A proline in a loop of the target is this site's most distinctive residue, with leucine and tyrosine side chains of the starting binder gathered around its ring. The target is an AP2/ERF domain-containing protein from Adonisia turfae, possibly just one domain of it, and the design is a 73-residue helical minibinder. All structures and binding effects here come from computation, not from measurement.

Target sequence: MEENVLAIQGNDVYYGPKYIGSVCYKPYSKKGHWTAYLSTTTGDEVIGQYDTDVLAAEAVGKAAAAGVETNG

Starting design: MSLAEYERLLQRLLEELREVSPEIYRRQGDNWRQAFRRAVASGRMIRVKRLLVELQELVDYYRRRNEEQAQQQ

This is the structural model for those sequences.
């Protein structure tokens, strides 16, 4: 059971109240029109390109879960 | 570049986006404005700069497409 919800607010991705990253529409990208970014302590890290903003946001969520658990 | 200069650039780029693709401006214009405002409010200046670069790239993409379409006769 999830206690927090992955959500997209415009271009921003949240896990509950926490900003975890963003998605960006890039119609010129051949690998997918939506680029996903993970917010890290050093800046933004590209995760990959996806066909939809929902898929990109899910990728942000997966990356954040791994990073949050290992954040030193 | 000052925060006021970043905001003026955002407004300029959004107006350019509206000119080159009114449809994308209608769908996404508010999202760009709100993402910028949230980044500024949270002090995420790396994100502010990235947003402006990305918006410039989007404008350039549609401008180039419009020019290519005008050359096909």
């Amino acid at each position: 059971m999830e206690e927090n919800v992955l959500a997209i607010q415009g271009n921003d991705v949240y896990y509950g109240p926490k900003y975890i990253g963003s998605v960006c529409y890039k119609p010129y990208s051949k690998k997918g029109h939506w680029t996903a970014y993970l917010s890290t302590t050093t800046g933004d890290e590209v995760i990959g390109q996806y066909d939809t903003d929902v898929l990109a946001a899910e990728a942000v969520g997966k990356a954040a879960a791994a990073g949050v658990e290992t954040n030193g | 570049m000052s925060l006021a200069e970043y905001e003026r650039l955002l407004q300029r780029l959004l107006e350019e986006l509206r000119e080159v693709s009114p449809e994308i401006y209608r769908r996404q214009g508010d999202n760009w404005r709100q993402a910028f405002r949230r980044a500024v409010a949270s002090g995420r200046m790396i994100r502010v700069k990235r947003l402006l670069v990305e918006l410039q790239e989007l404008v350039d993409y549609y401008r180039r497409r419009n020019e290519e379409q005008a050359q096909q006769q």

The binder meets the target with helix 2, helix 3 and the loop between them. Each step applies replacements to the best design so far, initially the starting design.

## Step 1: A35I + L58G

A35, in helix 2, grazes target N11 and D12, while L58, in helix 3, rests on the target's proline, P27. Predicted binding is much weaker with these replacements. I35 reaches target G10, but G58 has no lasting contact, and binder Y62 also leaves P27. Glycine probably removes useful nonpolar surface and loosens the helix.

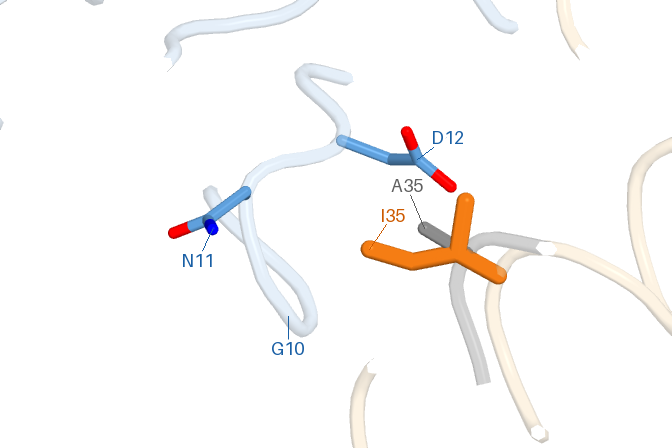
A35I beside target G10, N11 and D12, with the old side chain in gray, the new one in orange and target residues in blue. These views use one predicted model apiece and draw its polar contacts as dashes; the text goes by what most predictions agree on, which may be fewer bonds.

## Step 2: E57F + Y61W

In helix 3, E57 hydrogen-bonds to target Y28, and Y61 lies against target P27 and Y28. Predicted affinity falls sharply. The variant cannot be placed reliably on the target, so there are no contacts to explain the loss.

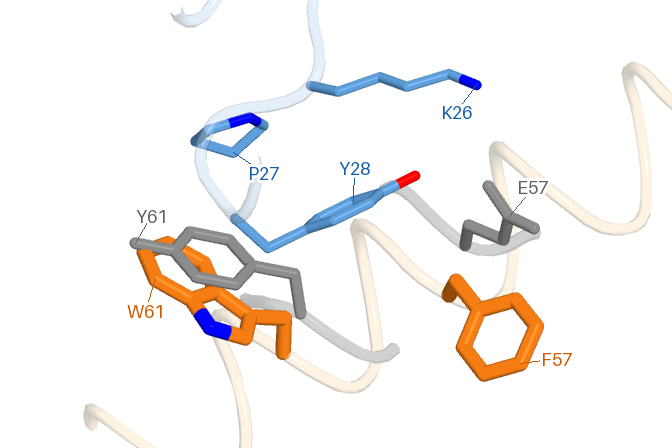
E57F + Y61W with target K26, P27 and Y28.

## Step 3: E57K + Y61F

The same pair facing target P27 and Y28 changes differently: position 57 reverses its charge and position 61 loses its hydroxyl. This is expected to reduce affinity greatly. Again, no dependable binding arrangement emerges. Removing the glutamate is a possible shared cause, though both steps also alter Y61.

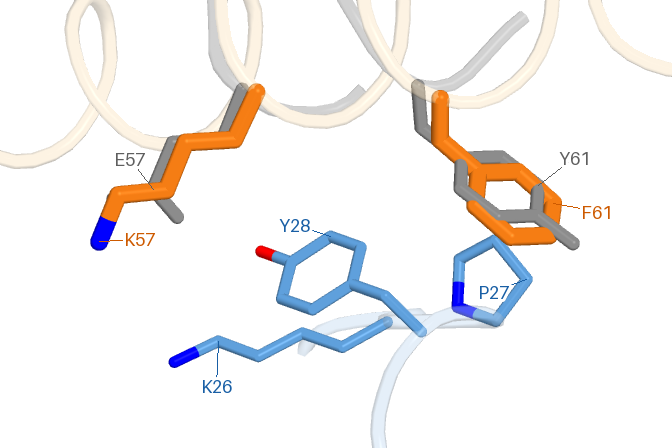
E57K + Y61F with target K26, P27 and Y28.

## Step 4: R38K + I46E

R38, in helix 2, forms a salt bridge with target D12 and a hydrogen bond to the backbone of target Q9. I46, in helix 3, skims target T42 and G43. Predicted binding is reduced. K38 hydrogen-bonds to target Q9 but lacks the salt bridge, and E46 finds no steady partner. Lysine keeps the charge, yet may be unable to span the partners that arginine's broader tip reaches.

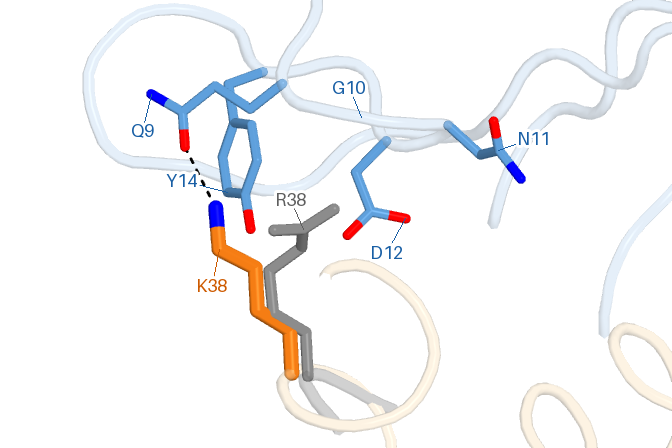
R38K with target Q9, G10, N11, D12 and Y14.

## Step 5: L58Y + Y61W

L58 and Y61 both sit against target P27, and both become larger. Predicted binding is far weaker. Where this variant would sit is uncertain, so crowding around the proline is only a guess.

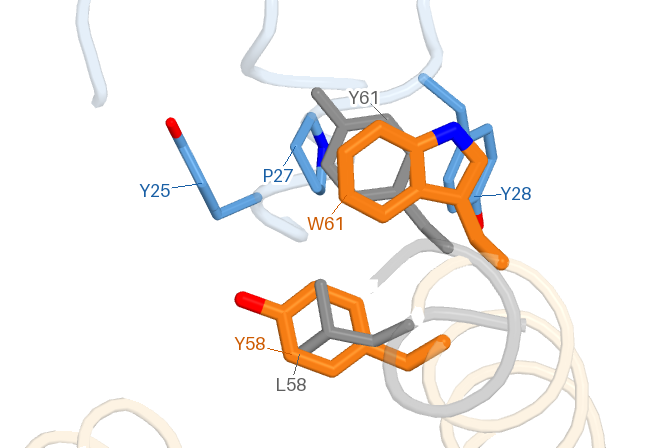
L58Y + Y61W with target Y25, P27 and Y28.

## Step 6: R38H + E54Q

R38 holds target Q9 and D12, while E54, in helix 3, touches target C24 and hydrogen-bonds to target Y37. Predicted affinity falls steeply. H38 hydrogen-bonds to target D12 and Y14 without a salt bridge, and Q54 retains only C24. Each replacement removes a charge and established contacts, so either could be responsible.

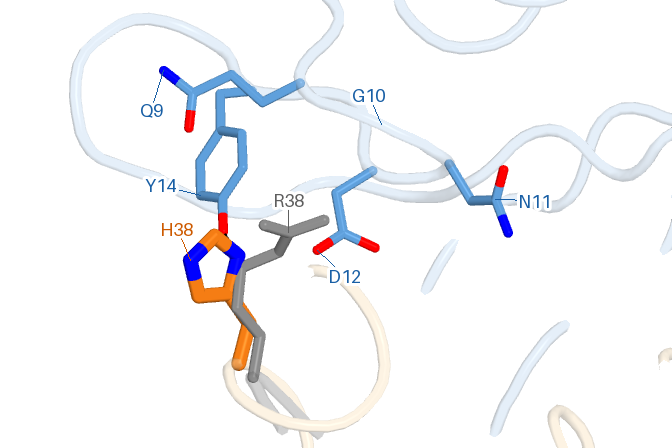
R38H with target Q9, G10, N11, D12 and Y14.

## Step 7: R44Y + E57V

R44, in the binder's loop, leans on target Y19, and E57 bonds to target Y28. The pair is expected to reduce affinity substantially. Y44 only brushes target T41, and V57 touches Y28 but cannot hydrogen-bond to it. Binder R47 also loses its bonds to target D12 and Y19, suggesting a wider disturbance of the polar contacts.

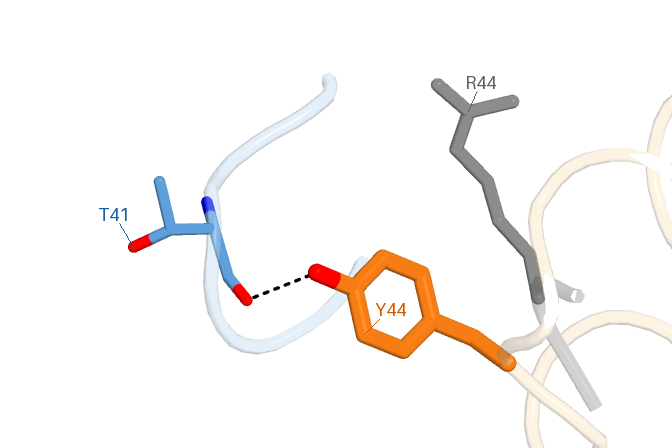
R44Y near target T41, with the old binder overlaid on the new pose.

## Step 8: I46M + E54D

I46 makes only glancing contact with target T42 and G43, while E54 engages target C24 and Y37. Predicted binding is improved, and both replacements are carried forward. M46 settles against target G43. D54 keeps the glutamate's contacts and adds a salt bridge to target K26, as does binder E57, although binder R50 loses its bridge to target D44. The shorter acid may let both carboxylates share the lysine, but the methionine could also contribute.

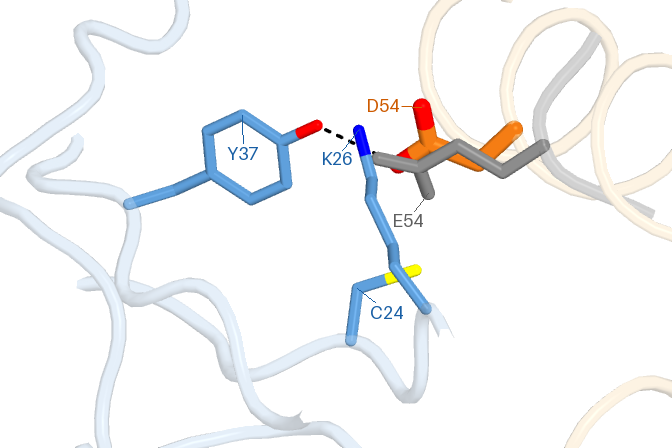
E54D with target C24, K26 and Y37.

## Step 9: N31Q + L58F

N31, in helix 2, lightly touches target G10 and N11, and L58 rests on target P27. Predicted binding is much reduced. Q31 has no steady partner. F58 still meets the proline, but binder R38 and R47 lose hydrogen bonds to target Q9 and Y19, respectively. The larger side chains may nudge the whole binder out of position.

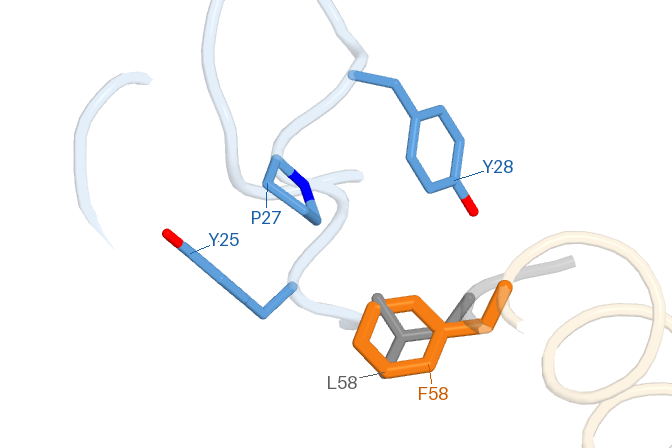
L58F with target Y25, P27 and Y28.

## Step 10: N31D + R44K

N31 lies at the edge of target G10 and N11, and R44 against target Y19. A large fall in predicted affinity follows. D31 packs against G10, K44 turns to the target's terminal G72, and binder M46 leaves target G43. Losing arginine's flat contact with the tyrosine may be costly, as may a new acid near target D12.

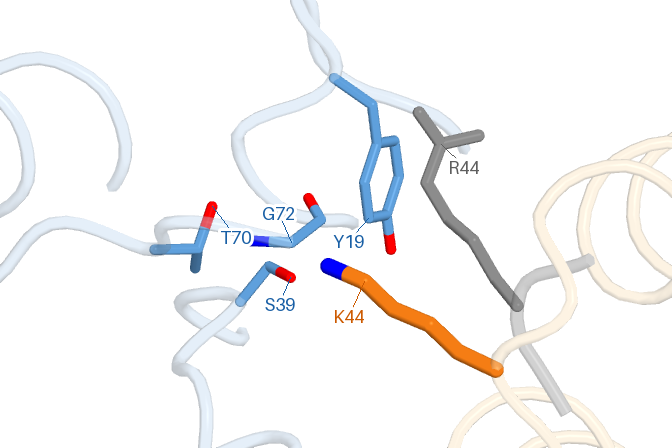
R44K with target Y19, S39, T70 and G72.

## Step 11: R50W + L58M

R50, in helix 3, lies along target Y37 and D44, while L58 covers target P27. Predicted binding is far weaker. W50 keeps only D44, M58 shifts to target Y28, and binder Y61 also comes off the proline. Poorer packing on target P27 and Y37 is a plausible cause.

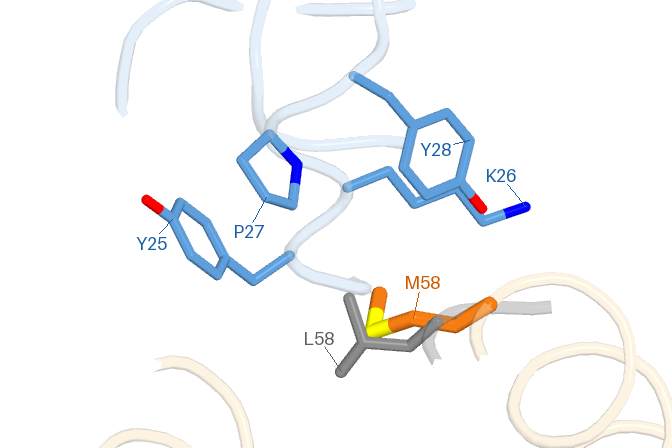
L58M with target Y25, K26, P27 and Y28.

## Step 12: N31Y + R50F

Aromatic rings replace N31, which skims target G10 and N11, and R50, which contacts target Y37 and D44. Predicted affinity falls a long way. The modelled complex is too uncertain to show which ring is at fault, or why.

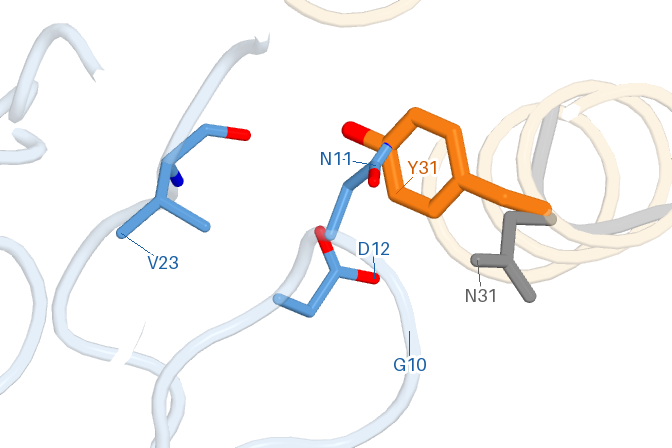
N31Y with target G10, N11, D12 and V23, the variant overlaid on the earlier design's pose.

## Step 13: R50M + Y61W

R50 runs beside target Y37 and D44, and Y61 beside target P27 and Y28. Predicted binding is essentially unchanged, and the pair is not kept. Both new side chains preserve those contacts. Methionine may stand in for arginine's flexible stalk, implying that shape matters more than charge at position 50. Tolerance of W61 here points toward E57F and L58Y as the trouble in steps 2 and 5, though the underlying design differs.

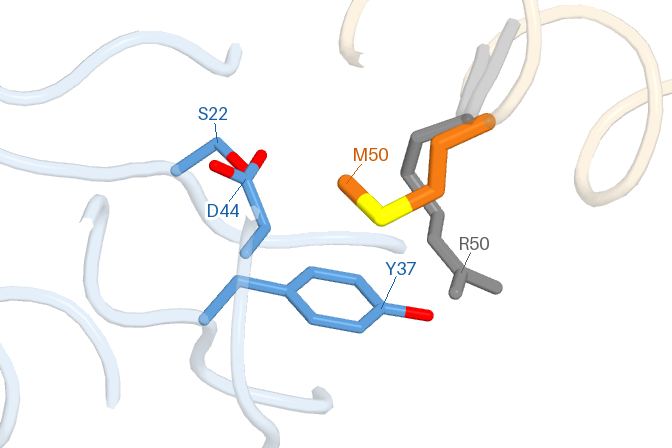
R50M with target S22, Y37 and D44.

## Step 14: I24V + A35S

In the best design so far, these helix 2 residues make only faint contact, I24 with target Y25 and A35 with target N11 and D12. Predicted affinity rises, and both replacements are carried forward. V24 packs against Y25 and S35 hydrogen-bonds to D12, while binder Q28 and N31 both engage target N11. A smaller branched side chain and a compact hydroxyl may together seat the helix more closely, but their shares cannot be separated.

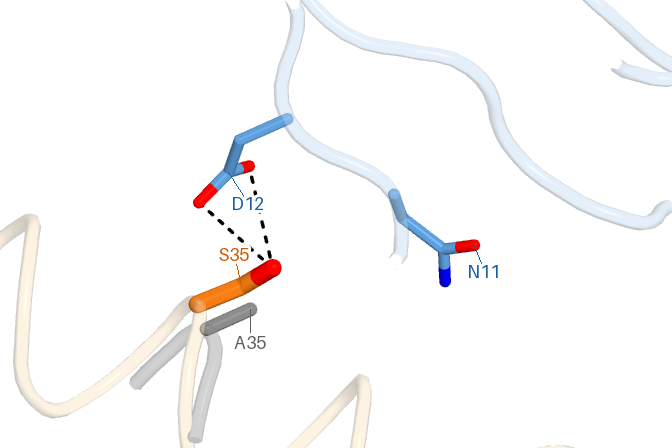
A35S with target N11 and D12.

## Step 15: S35N + D54Q

S35 bonds to target D12, and D54 holds target C24, K26 and Y37. Predicted binding is greatly reduced. N35 bonds to target N11 instead, and binder V24 leaves target Y25. Q54 retains only C24, as in step 6, which suggests that a neutral amide is a poor substitute for an acid here.

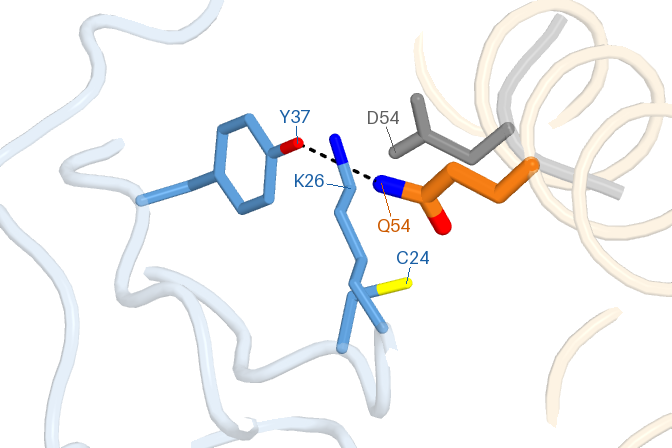
D54Q with target C24, K26 and Y37.

## Step 16: Q28V + M46R

Q28, in helix 2, hydrogen-bonds to target N11, and M46 now only grazes target T42 and G43. These replacements are expected to reduce affinity. V28 rests on target Y25, and R46 gains no firm contact. Salt bridges from binder R38 to target D12 and from binder R47 to target D44 disappear, which probably outweighs the new packing.

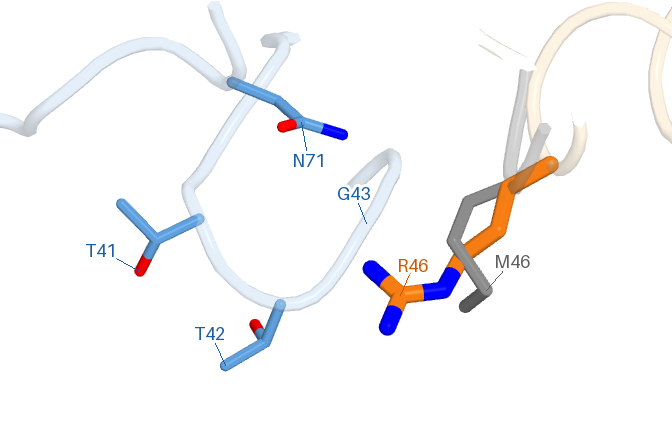
M46R with target T41, T42, G43 and N71.

## Step 17: Q34G + Q71A

Neither Q34, in helix 2, nor Q71, near the end of helix 3, has a lasting target contact. Predicted binding stays about the same, and the pair is not adopted. The new residues also lack steady partners, which likely explains the indifference.

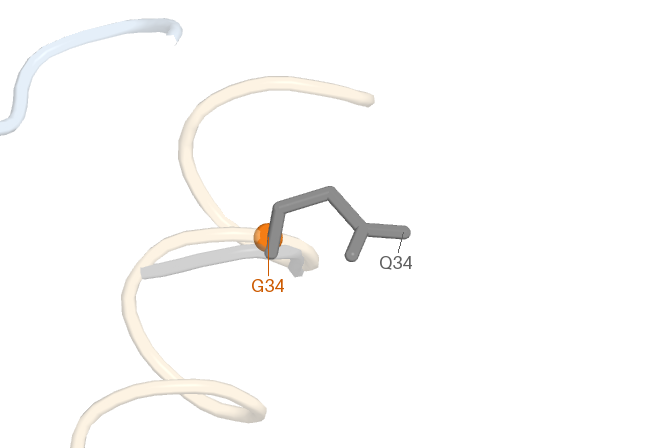
Q34G, with no target residue near enough to draw.

## Step 18: V48I + Q69A

V48 and Q69 lie in helix 3 without a steady hold on the target. Predicted affinity holds level, so the best design so far stands. I48 and A69 do not engage the target either, and the interface appears undisturbed.

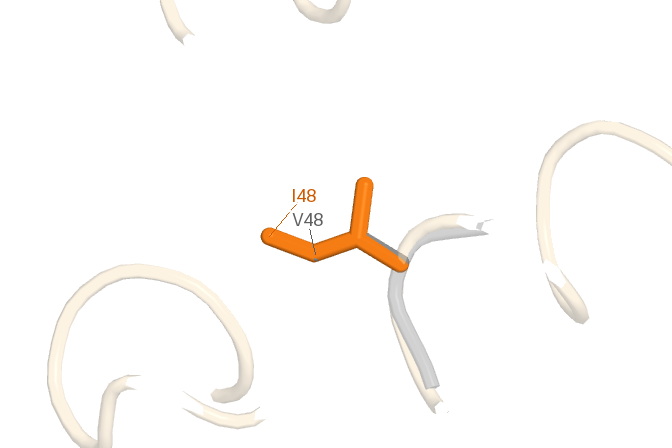
V48I, with no target residue close enough to show.

## Step 19: V24M + R47W

V24 touches target Y25. R47, in helix 3, forms salt bridges with target D12 and D44 and hydrogen bonds with target Y19 and S22. Predicted binding is about unchanged, and neither replacement is kept. M24 stays on Y25, and W47 lies against D12 and Y19. Binder R38, R44 and R50 gain hydrogen bonds to target Q9, S39 and S22, respectively, which may help offset the lost polar contacts.

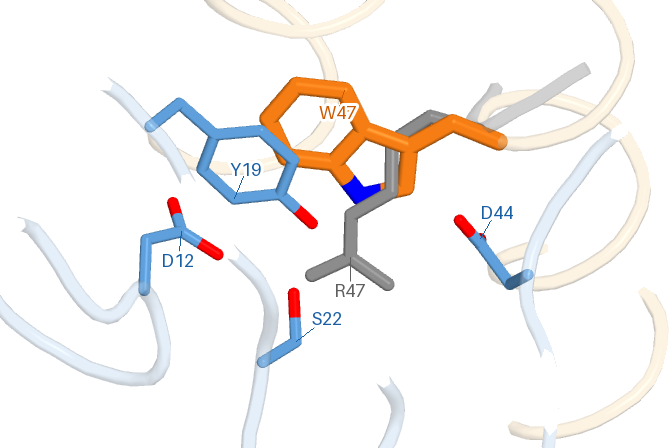
R47W with target D12, Y19, S22 and D44.

## The resulting design

The best design overall carries I24V + A35S + I46M + E54D, and its predicted binding is much stronger than that of the start.

Final sequence: MSLAEYERLLQRLLEELREVSPEVYRRQGDNWRQSFRRAVASGRMMRVKRLLVDLQELVDYYRRRNEEQAQQQ

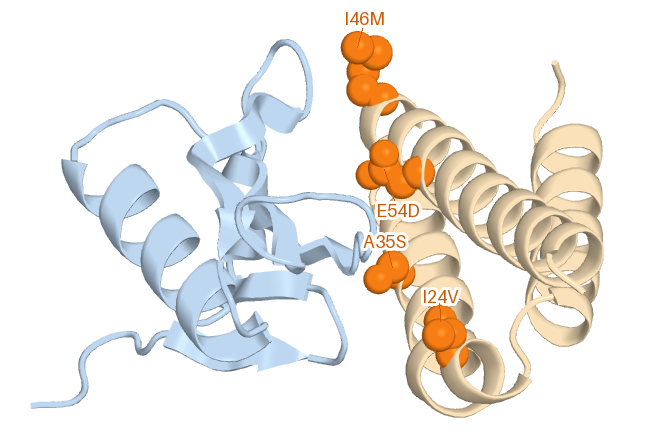
The whole final complex, with the target in pale blue, the binder in pale orange and side chains that differ from the start as orange spheres.

## What this target wants

Every replacement is tested in a pair, so preferences at single positions are inferences. On helix 3, the predictions favor acids at positions 54 and 57, with aspartate at 54, sharing target K26 and hydrogen-bonding to target Y37 and Y28. Around target P27 they favor leucine at 58 and an aromatic ring at 61, alongside binder Y62. Position 50 suits a long, flexible side chain, arginine or methionine, against target Y37. Methionine is the favored choice at 46, though its contact is light.

On helix 2 and the loop, the predictions favor valine or methionine at 24 against target Y25, the amides Q28 and N31 beside target N11, serine at 35 and arginine at 38 for target D12, and arginine at 44 on target Y19. Position 47 accepts tryptophan despite its arginine's rich polar contacts, and positions 34, 48, 69 and 71 tolerate the changes tried.

The predictions argue against removing the acid at 54 or 57, putting an aromatic ring at 50, adding a charge at 46, going larger than serine at 35, or exchanging binder N31, R38, R44 or L58, even for similar side chains.